Shaping a helical minibinder against an NTF2 family protein

The target was a protein of the nuclear transport factor 2 family, and the sequence used may represent just one domain of it. Its site comprised a strand from Tyr39 to His42, preceded by loop residues Thr37 and Gly38; a helical face bearing Gln45, Asn46, Asp49, His50, Gln53 and Val54; and a loop from Phe90 to Asp94.

Target sequence: MIDTQEGFHKYLHDFNSGNFYDFVPKYYAEDAIFEKTGYTIHGAQNLADHFSQVLSAVVKEEITLIHYIKKDNLVAVELQIELIAIKDGFYIKDRKKGEKEIFYDTGFYNIENNKIVHARVYRRFTDRDTIDLAKMYGKE

Starting binder, 76 residues: GKTSRELREELRRIARIARKLARNAKNEKDIEALKEALKSAKRVYRESKNPFERMQASALIIQLQSSLVQIKRRRQ

Predicted structure:
């Protein structure tokens, strides 16, 4: 489970595999809340649908752990997201197949009964990333 | 093209629709409202030169797309 750094690496490995209908119920409570800047997804089923049908319709994400901090049942992480468009379409912006983009996110996860009950993910807003934080601080 | 003020007003209207129907969309009228809001949000994204307006539009597009997927599942 994600309440250890090793468990978070496994969570990311499973996310990166792209099998979201298996991934989401494995890690998220049925009534979990997933929040990002400007939108919220309520419930594991809706989150699995979102990852499978909204995200994966246009892009594939590869997420790397930069930093991991845990206190009690709260996990905080810094993440690198490498996003590649797997077809032409709109996800965050208009994309052409093959286009790549790097994002840096901070996430906070509340854990109850070995499941995520609330995830909050914040994205650094910038169009200029000159430092590869995953290379500098990430543990591959 | 629309002014920045007009685009921000449109974003506020889209946000109200997205919030109202985020978890409560049930019928064809709601689906059509979500689809029209999605179309409008994409237009704002493409027309705006303000990075914060574009970011807000992007977030609304994602929320609206997810809401449409949710209502389709409920109707299957």
């Amino acid at each position: 489970m994600i309440d250890t750094q090793e468990g978070f690496h496994k969570y990311l490995h499973d996310f990166n595999s792209g099998n979201f209908y298996d991934f989401v119920p494995k890690y998220y409570a049925e009534d979990a809340i997933f929040e990002k800047t400007g939108y919220t997804i309520h419930g594991a089923q809706n989150l699995a649908d979102h990852f499978s049908q909204v995200l994966s319709a246009v892009v594939k994400e590869e997420i790397t752990l930069i930093h991991y901090i845990k206190k009690d049942n709260l996990v905080a992480v810094e993440l690198q997201i490498e996003l590649i468009a797997i077809k032409d379409g709109f996800y965050i912006k208009d994309r052409k197949k093959g286009e790549k983009e790097i994002f840096y996110d901070t996430g906070f996860y509340n854990i109850e009964n070995n499941k995520i009950v609330h995830a909050r993910v914040y994205r650094r807003f910038t169009d200029r990333d000159t430092i590869d934080l995953a290379k500098m601080y990430g543990k591959e | 093209g629309k002014t920045s003020r007009e685009l921000r007003e449109e974003l506020r209207r889209i946000a109200r629709i997205a919030r109202k129907l985020a978890r409560n969309a049930k019928n064809e009228k709601d689906i059509e409202a979500l689809k029209e809001a999605l179309k409008s949000a994409k237009r704002v994204y493409r027309e705006s030169k303000n990075p914060f307006e574009r970011m807000q539009a992007s977030a609304l597009i994602i929320q609206l797309q997810s809401s449409l997927v949710q209502i389709k599942r409920r109707r299957q």

All structures and binding outcomes described here were predicted, not measured. The binder began with its third helix lying across the site and its second helix beside the target's Phe90 loop. Each round was compared with the parent sequence, meaning the best design up to that point. All substitutions refer to the binder.

The first round made K42L, and predicted binding improved. Lys42, on the second helix, had no stable contact with the target, whereas leucine rested against the target's Phe90. The binder's Tyr45 also reached target Ile92. A nonpolar side chain probably suited the aromatic ring better than a flexible, charged one. K42L entered the parent sequence.

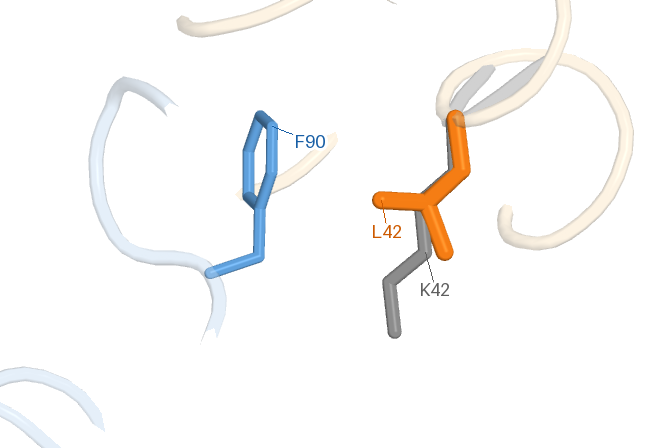
K42L beside target Phe90, with the old side chain in gray, the new one in orange and the target in blue. In every panel, a dashed line is a polar contact in that particular model; the text goes by what most predictions agree on, which may be fewer bonds.

Next came A59K/Q63R, on the third helix, with a negative predicted effect. Lys59 added target Thr37 to alanine's contact with Gly38. Arg63 still lay against target Tyr39 but lacked glutamine's hydrogen bond to the Thr40 backbone, and the binder also lost contact with target Tyr91, Ile92 (from Tyr45) and Phe125. The missing bond was a plausible cause, though the substitutions were not separated.

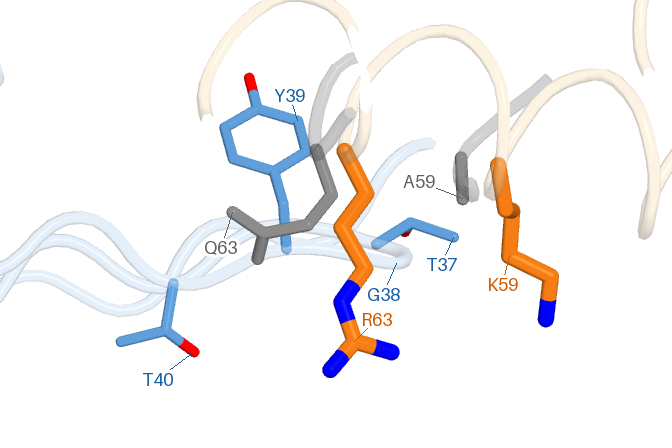
A59K/Q63R with target Thr37, Gly38, Tyr39 and Thr40.

With L42M/S58E, predicted binding was greatly reduced. Methionine still met target Phe90. Ser58, on the third helix, had hydrogen-bonded to the backbone of target Ile92, while glutamate merely leaned on that residue. Contacts with target Tyr91 and Phe125 disappeared as one with Met136 formed. A long, charged side chain may have fitted poorly in serine's place, but methionine could have shared the blame.

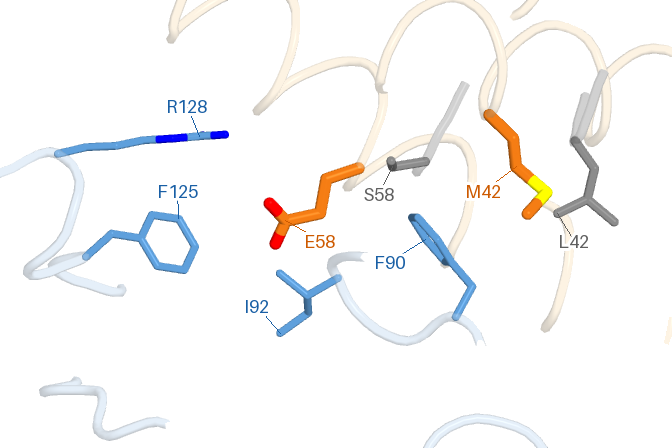
L42M/S58E with target Phe90, Ile92, Phe125 and Arg128.

L42I/R46E had a strongly negative predicted effect. Isoleucine, which branches closer to the backbone than leucine, failed to hold target Phe90. Further along the second helix, Arg46 had formed a salt bridge with target Asp94, and glutamate now put two negative charges together. Either change could have been costly.

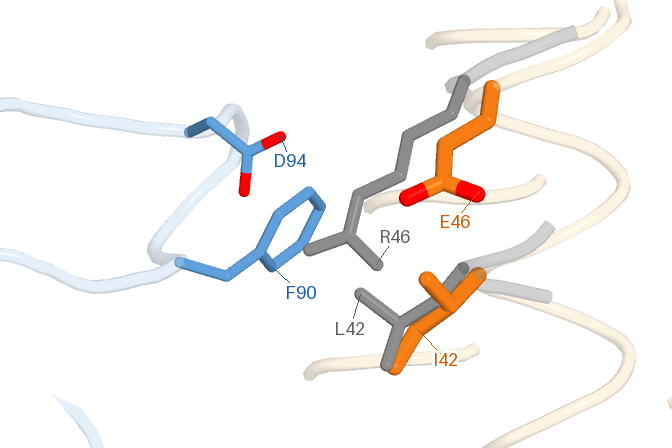
L42I/R46E with target Phe90 and Asp94.

Y45V reduced predicted binding. The binder's tyrosine had spread across target Phe90, Ile92 and Lys93, but valine reached only Phe90. It was presumably too short to cover the loop.

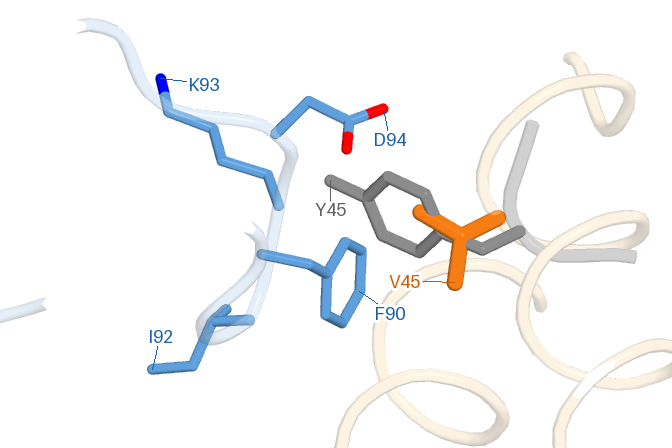
Y45V with target Phe90, Ile92, Lys93 and Asp94.

After A59G, predicted binding was essentially unchanged. Alanine had sat against target Gly38, and glycine only grazed the stretch from Thr37 to Tyr39. The methyl group apparently contributed little. The parent sequence kept alanine.

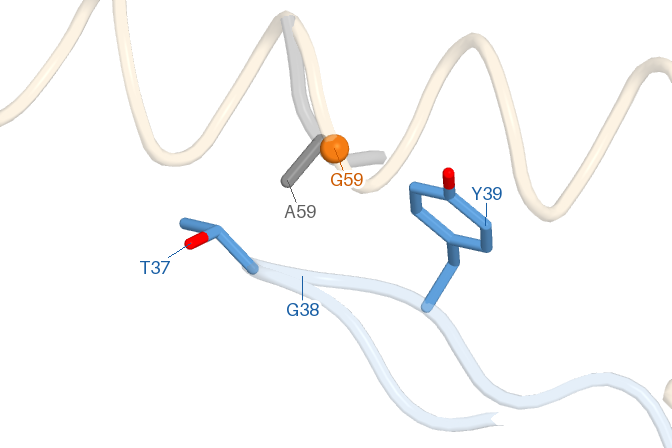
A59G with target Thr37, Gly38 and Tyr39.

The predicted effect of Y45F was about neutral. Phenylalanine retained target Phe90 and Lys93 but let go of Ile92, and the binder's Pro51 left target Phe125. Taken with the valine result, this suggested that the ring mattered more than the hydroxyl. Tyrosine stayed.

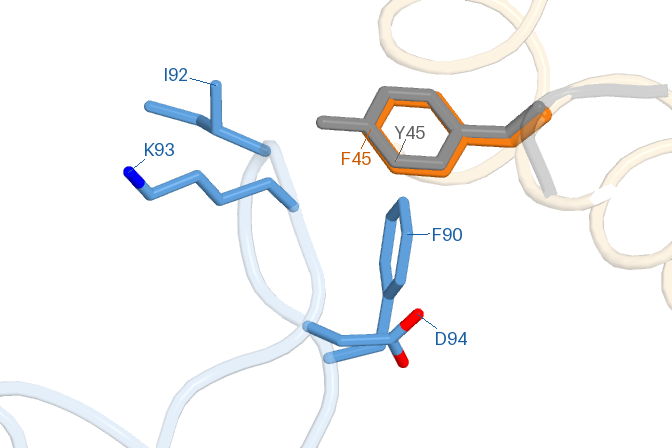
Y45F with target Phe90, Ile92, Lys93 and Asp94.

The pair R23K/R73A lowered predicted binding. In a binder loop, Lys23 touched target His42 as arginine had. On the third helix, Arg73 had lain against target Gln45 and Asp49 and formed a salt bridge with the latter, while alanine scarcely reached Asp49. Losing that charge pair was the likelier explanation, although it was not tested alone.

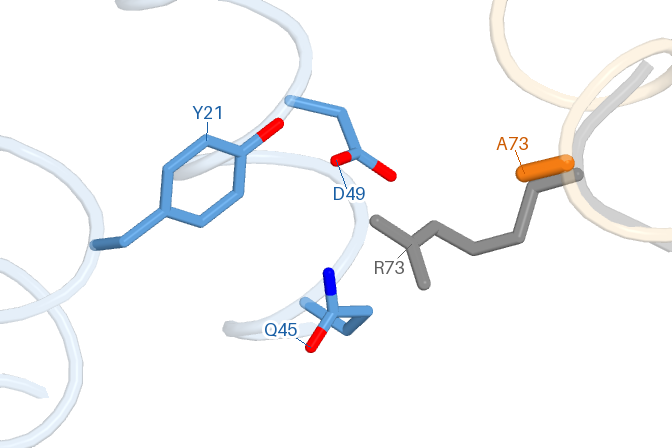
R73A with target Tyr21, Gln45 and Asp49.

A59G/Q70S followed, and its predicted effect was positive. Gly59 again only brushed the target. On the third helix, Gln70 had contacted and hydrogen-bonded to target Asn46, whereas the shorter serine bonded to both Asn46 and Asp49. The binder's Arg73 gained a hydrogen bond to Asn46 and its Met55 met target Thr37, while Tyr45 and Pro51 released target Ile92 and Phe125, respectively.

Because A59G alone had been neutral, the gain probably came from serine, by itself or together with glycine. A small hydroxyl side chain may have left room for a fuller polar network on the target's helix. Both substitutions joined K42L in the parent sequence.

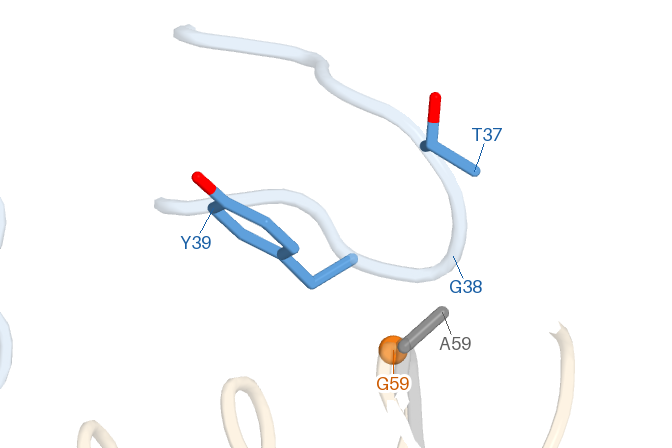
A59G with target Thr37, Gly38 and Tyr39.

For Q63L/V69Y, predicted binding was reduced. Leucine kept target Tyr39, but its side chain could not hydrogen-bond to the Thr40 backbone. Val69, on the third helix, had nestled against target Asp49, Gln53 and Val54. Tyrosine missed Val54, and the binder's Arg73 lost its bond to target Asn46. Both positions had given something up, so the cost could not be assigned to either.

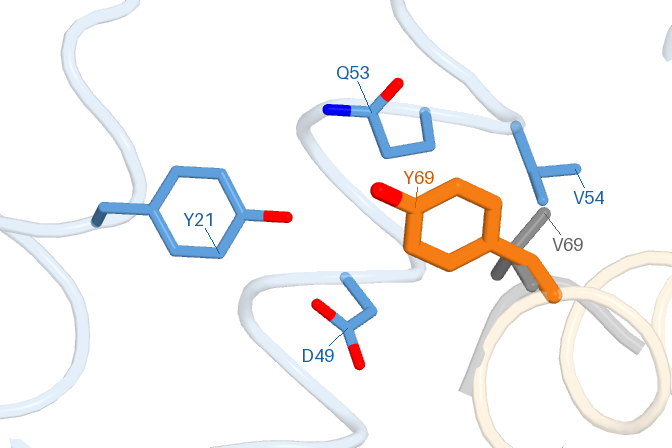
V69Y with target Tyr21, Asp49, Gln53 and Val54.

V69F, made alone, had a negative predicted effect. Like tyrosine, phenylalanine met target Asp49 and Gln53 without Val54, and this time the binder's Ser70 lost its bond to Asp49. An aromatic ring seemed too bulky here, since both variants came with a disturbance of the neighboring polar network.

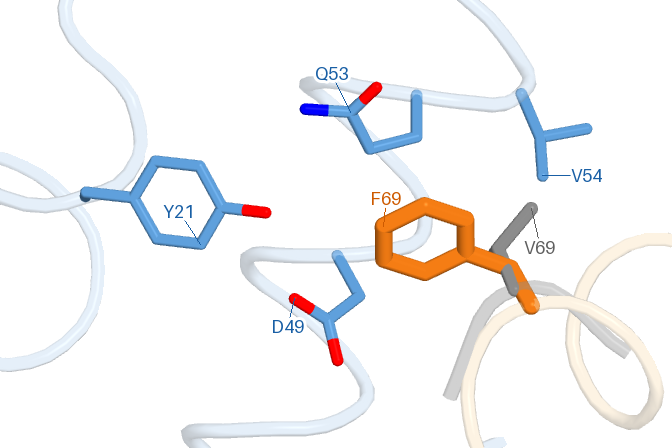
V69F with target Tyr21, Asp49, Gln53 and Val54.

S58D/R73N sharply reduced predicted binding. Aspartate preserved the hydrogen bond to the backbone of target Ile92, and the binder's Tyr45 added one. Asn73 hydrogen-bonded to target Asp49, but arginine's salt bridge and its contacts with Gln45 and Asn46 were gone. The binder's Val69 and Ser70 also lost hold of Asp49. That unraveling could explain the drop, yet both designs with an acid at position 58 had fared badly, so the charge there remained suspect too.

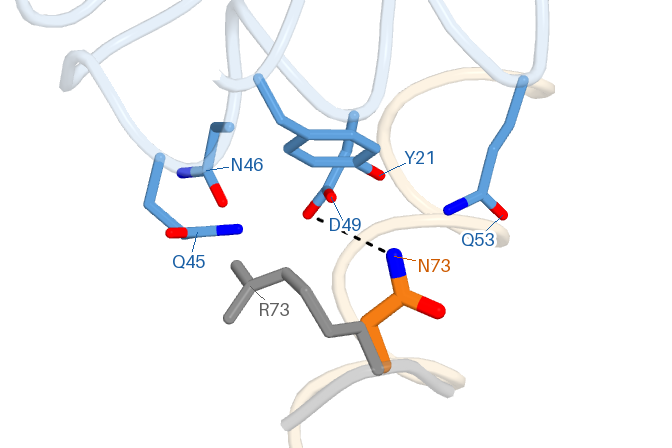
R73N with target Tyr21, Gln45, Asn46, Asp49 and Gln53.

The predicted effect of Q63H was negative. Histidine stayed against target Tyr39 but did not bond to the Thr40 backbone. Arginine and leucine had shown the same pattern, and this single substitution strengthened the inference that glutamine's amide had the reach and geometry to engage the strand.

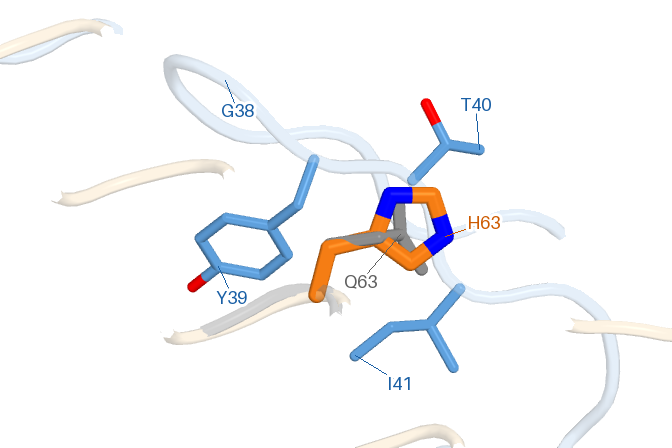
Q63H with target Gly38, Tyr39, Thr40 and Ile41.

R23Y left predicted binding about the same. The binder's loop exchanged a contact with target His42 for one with Asn46, suggesting that this position was permissive. Arginine was retained.

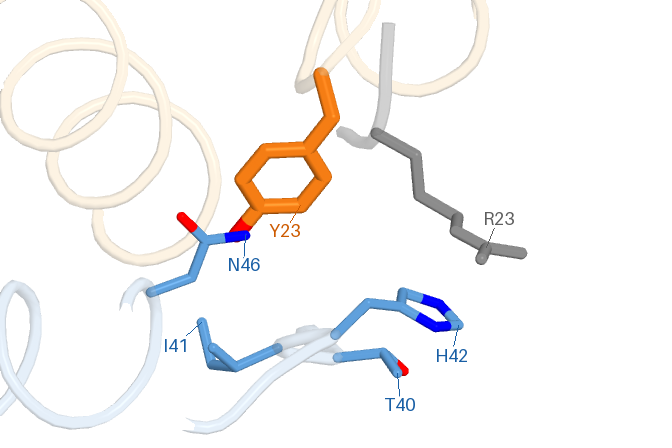
R23Y with target Thr40, Ile41, His42 and Asn46.

Under I62W, predicted binding fell steeply. Ile62, in the middle of the third helix, had fitted against target Tyr39 and Tyr91. Tryptophan kept these and added Lys36, His50 and Ile92. The added contacts did not explain the loss, though the large ring may have crowded a space better matched to isoleucine.

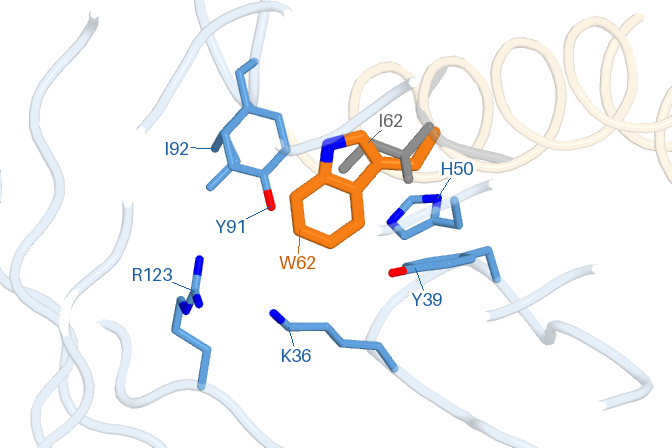
I62W with target Lys36, Tyr39, His50, Tyr91, Ile92 and Arg123.

S67A made no real difference to predicted binding. Neither residue at this third-helix position made a lasting contact with the target, consistent with the indifferent result. The substitution was not kept.

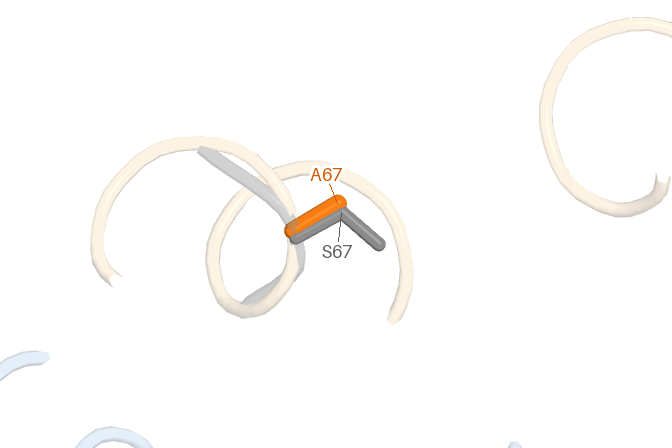
S67A, with no target residue near enough to be drawn.

The best design overall carried K42L/A59G/Q70S. Its predicted binding was greatly improved over the start, and its interface was modelled with confidence.

Final binder: GKTSRELREELRRIARIARKLARNAKNEKDIEALKEALKSALRVYRESKNPFERMQASGLIIQLQSSLVSIKRRRQ

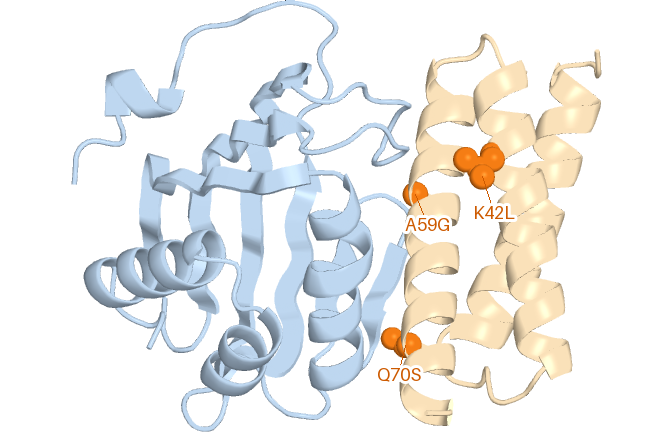
The final complex, with the target in pale blue, the binder in pale orange and the side chains that differ from the start as orange spheres.

At the target's Phe90 loop, the predictions favored nonpolar cover with polar anchors: leucine at binder position 42, an aromatic ring at 45, serine at 58 bonding to the Ile92 backbone, and arginine at 46 opposite Asp94. Along the target's strand, they favored isoleucine at binder position 62 and glutamine at 63, bonding to the Thr40 backbone. Against the target's helix, they favored a compact valine at binder position 69, with Ser70 and Arg73 sharing target Asn46 and Asp49. The binder's Met55, Ile61, Gln65 and Ser66 also touched the target in the final model but were never varied.

Binder positions 23, 59 and 67 tolerated tyrosine, glycine and alanine, respectively. The predictions argued against large rings at 62 or 69, a short side chain at 45, and giving up the backbone bond at 63. On the less certain evidence of paired substitutions, they also disfavored acids at 46 or 58 and loss of the positive charge at 73.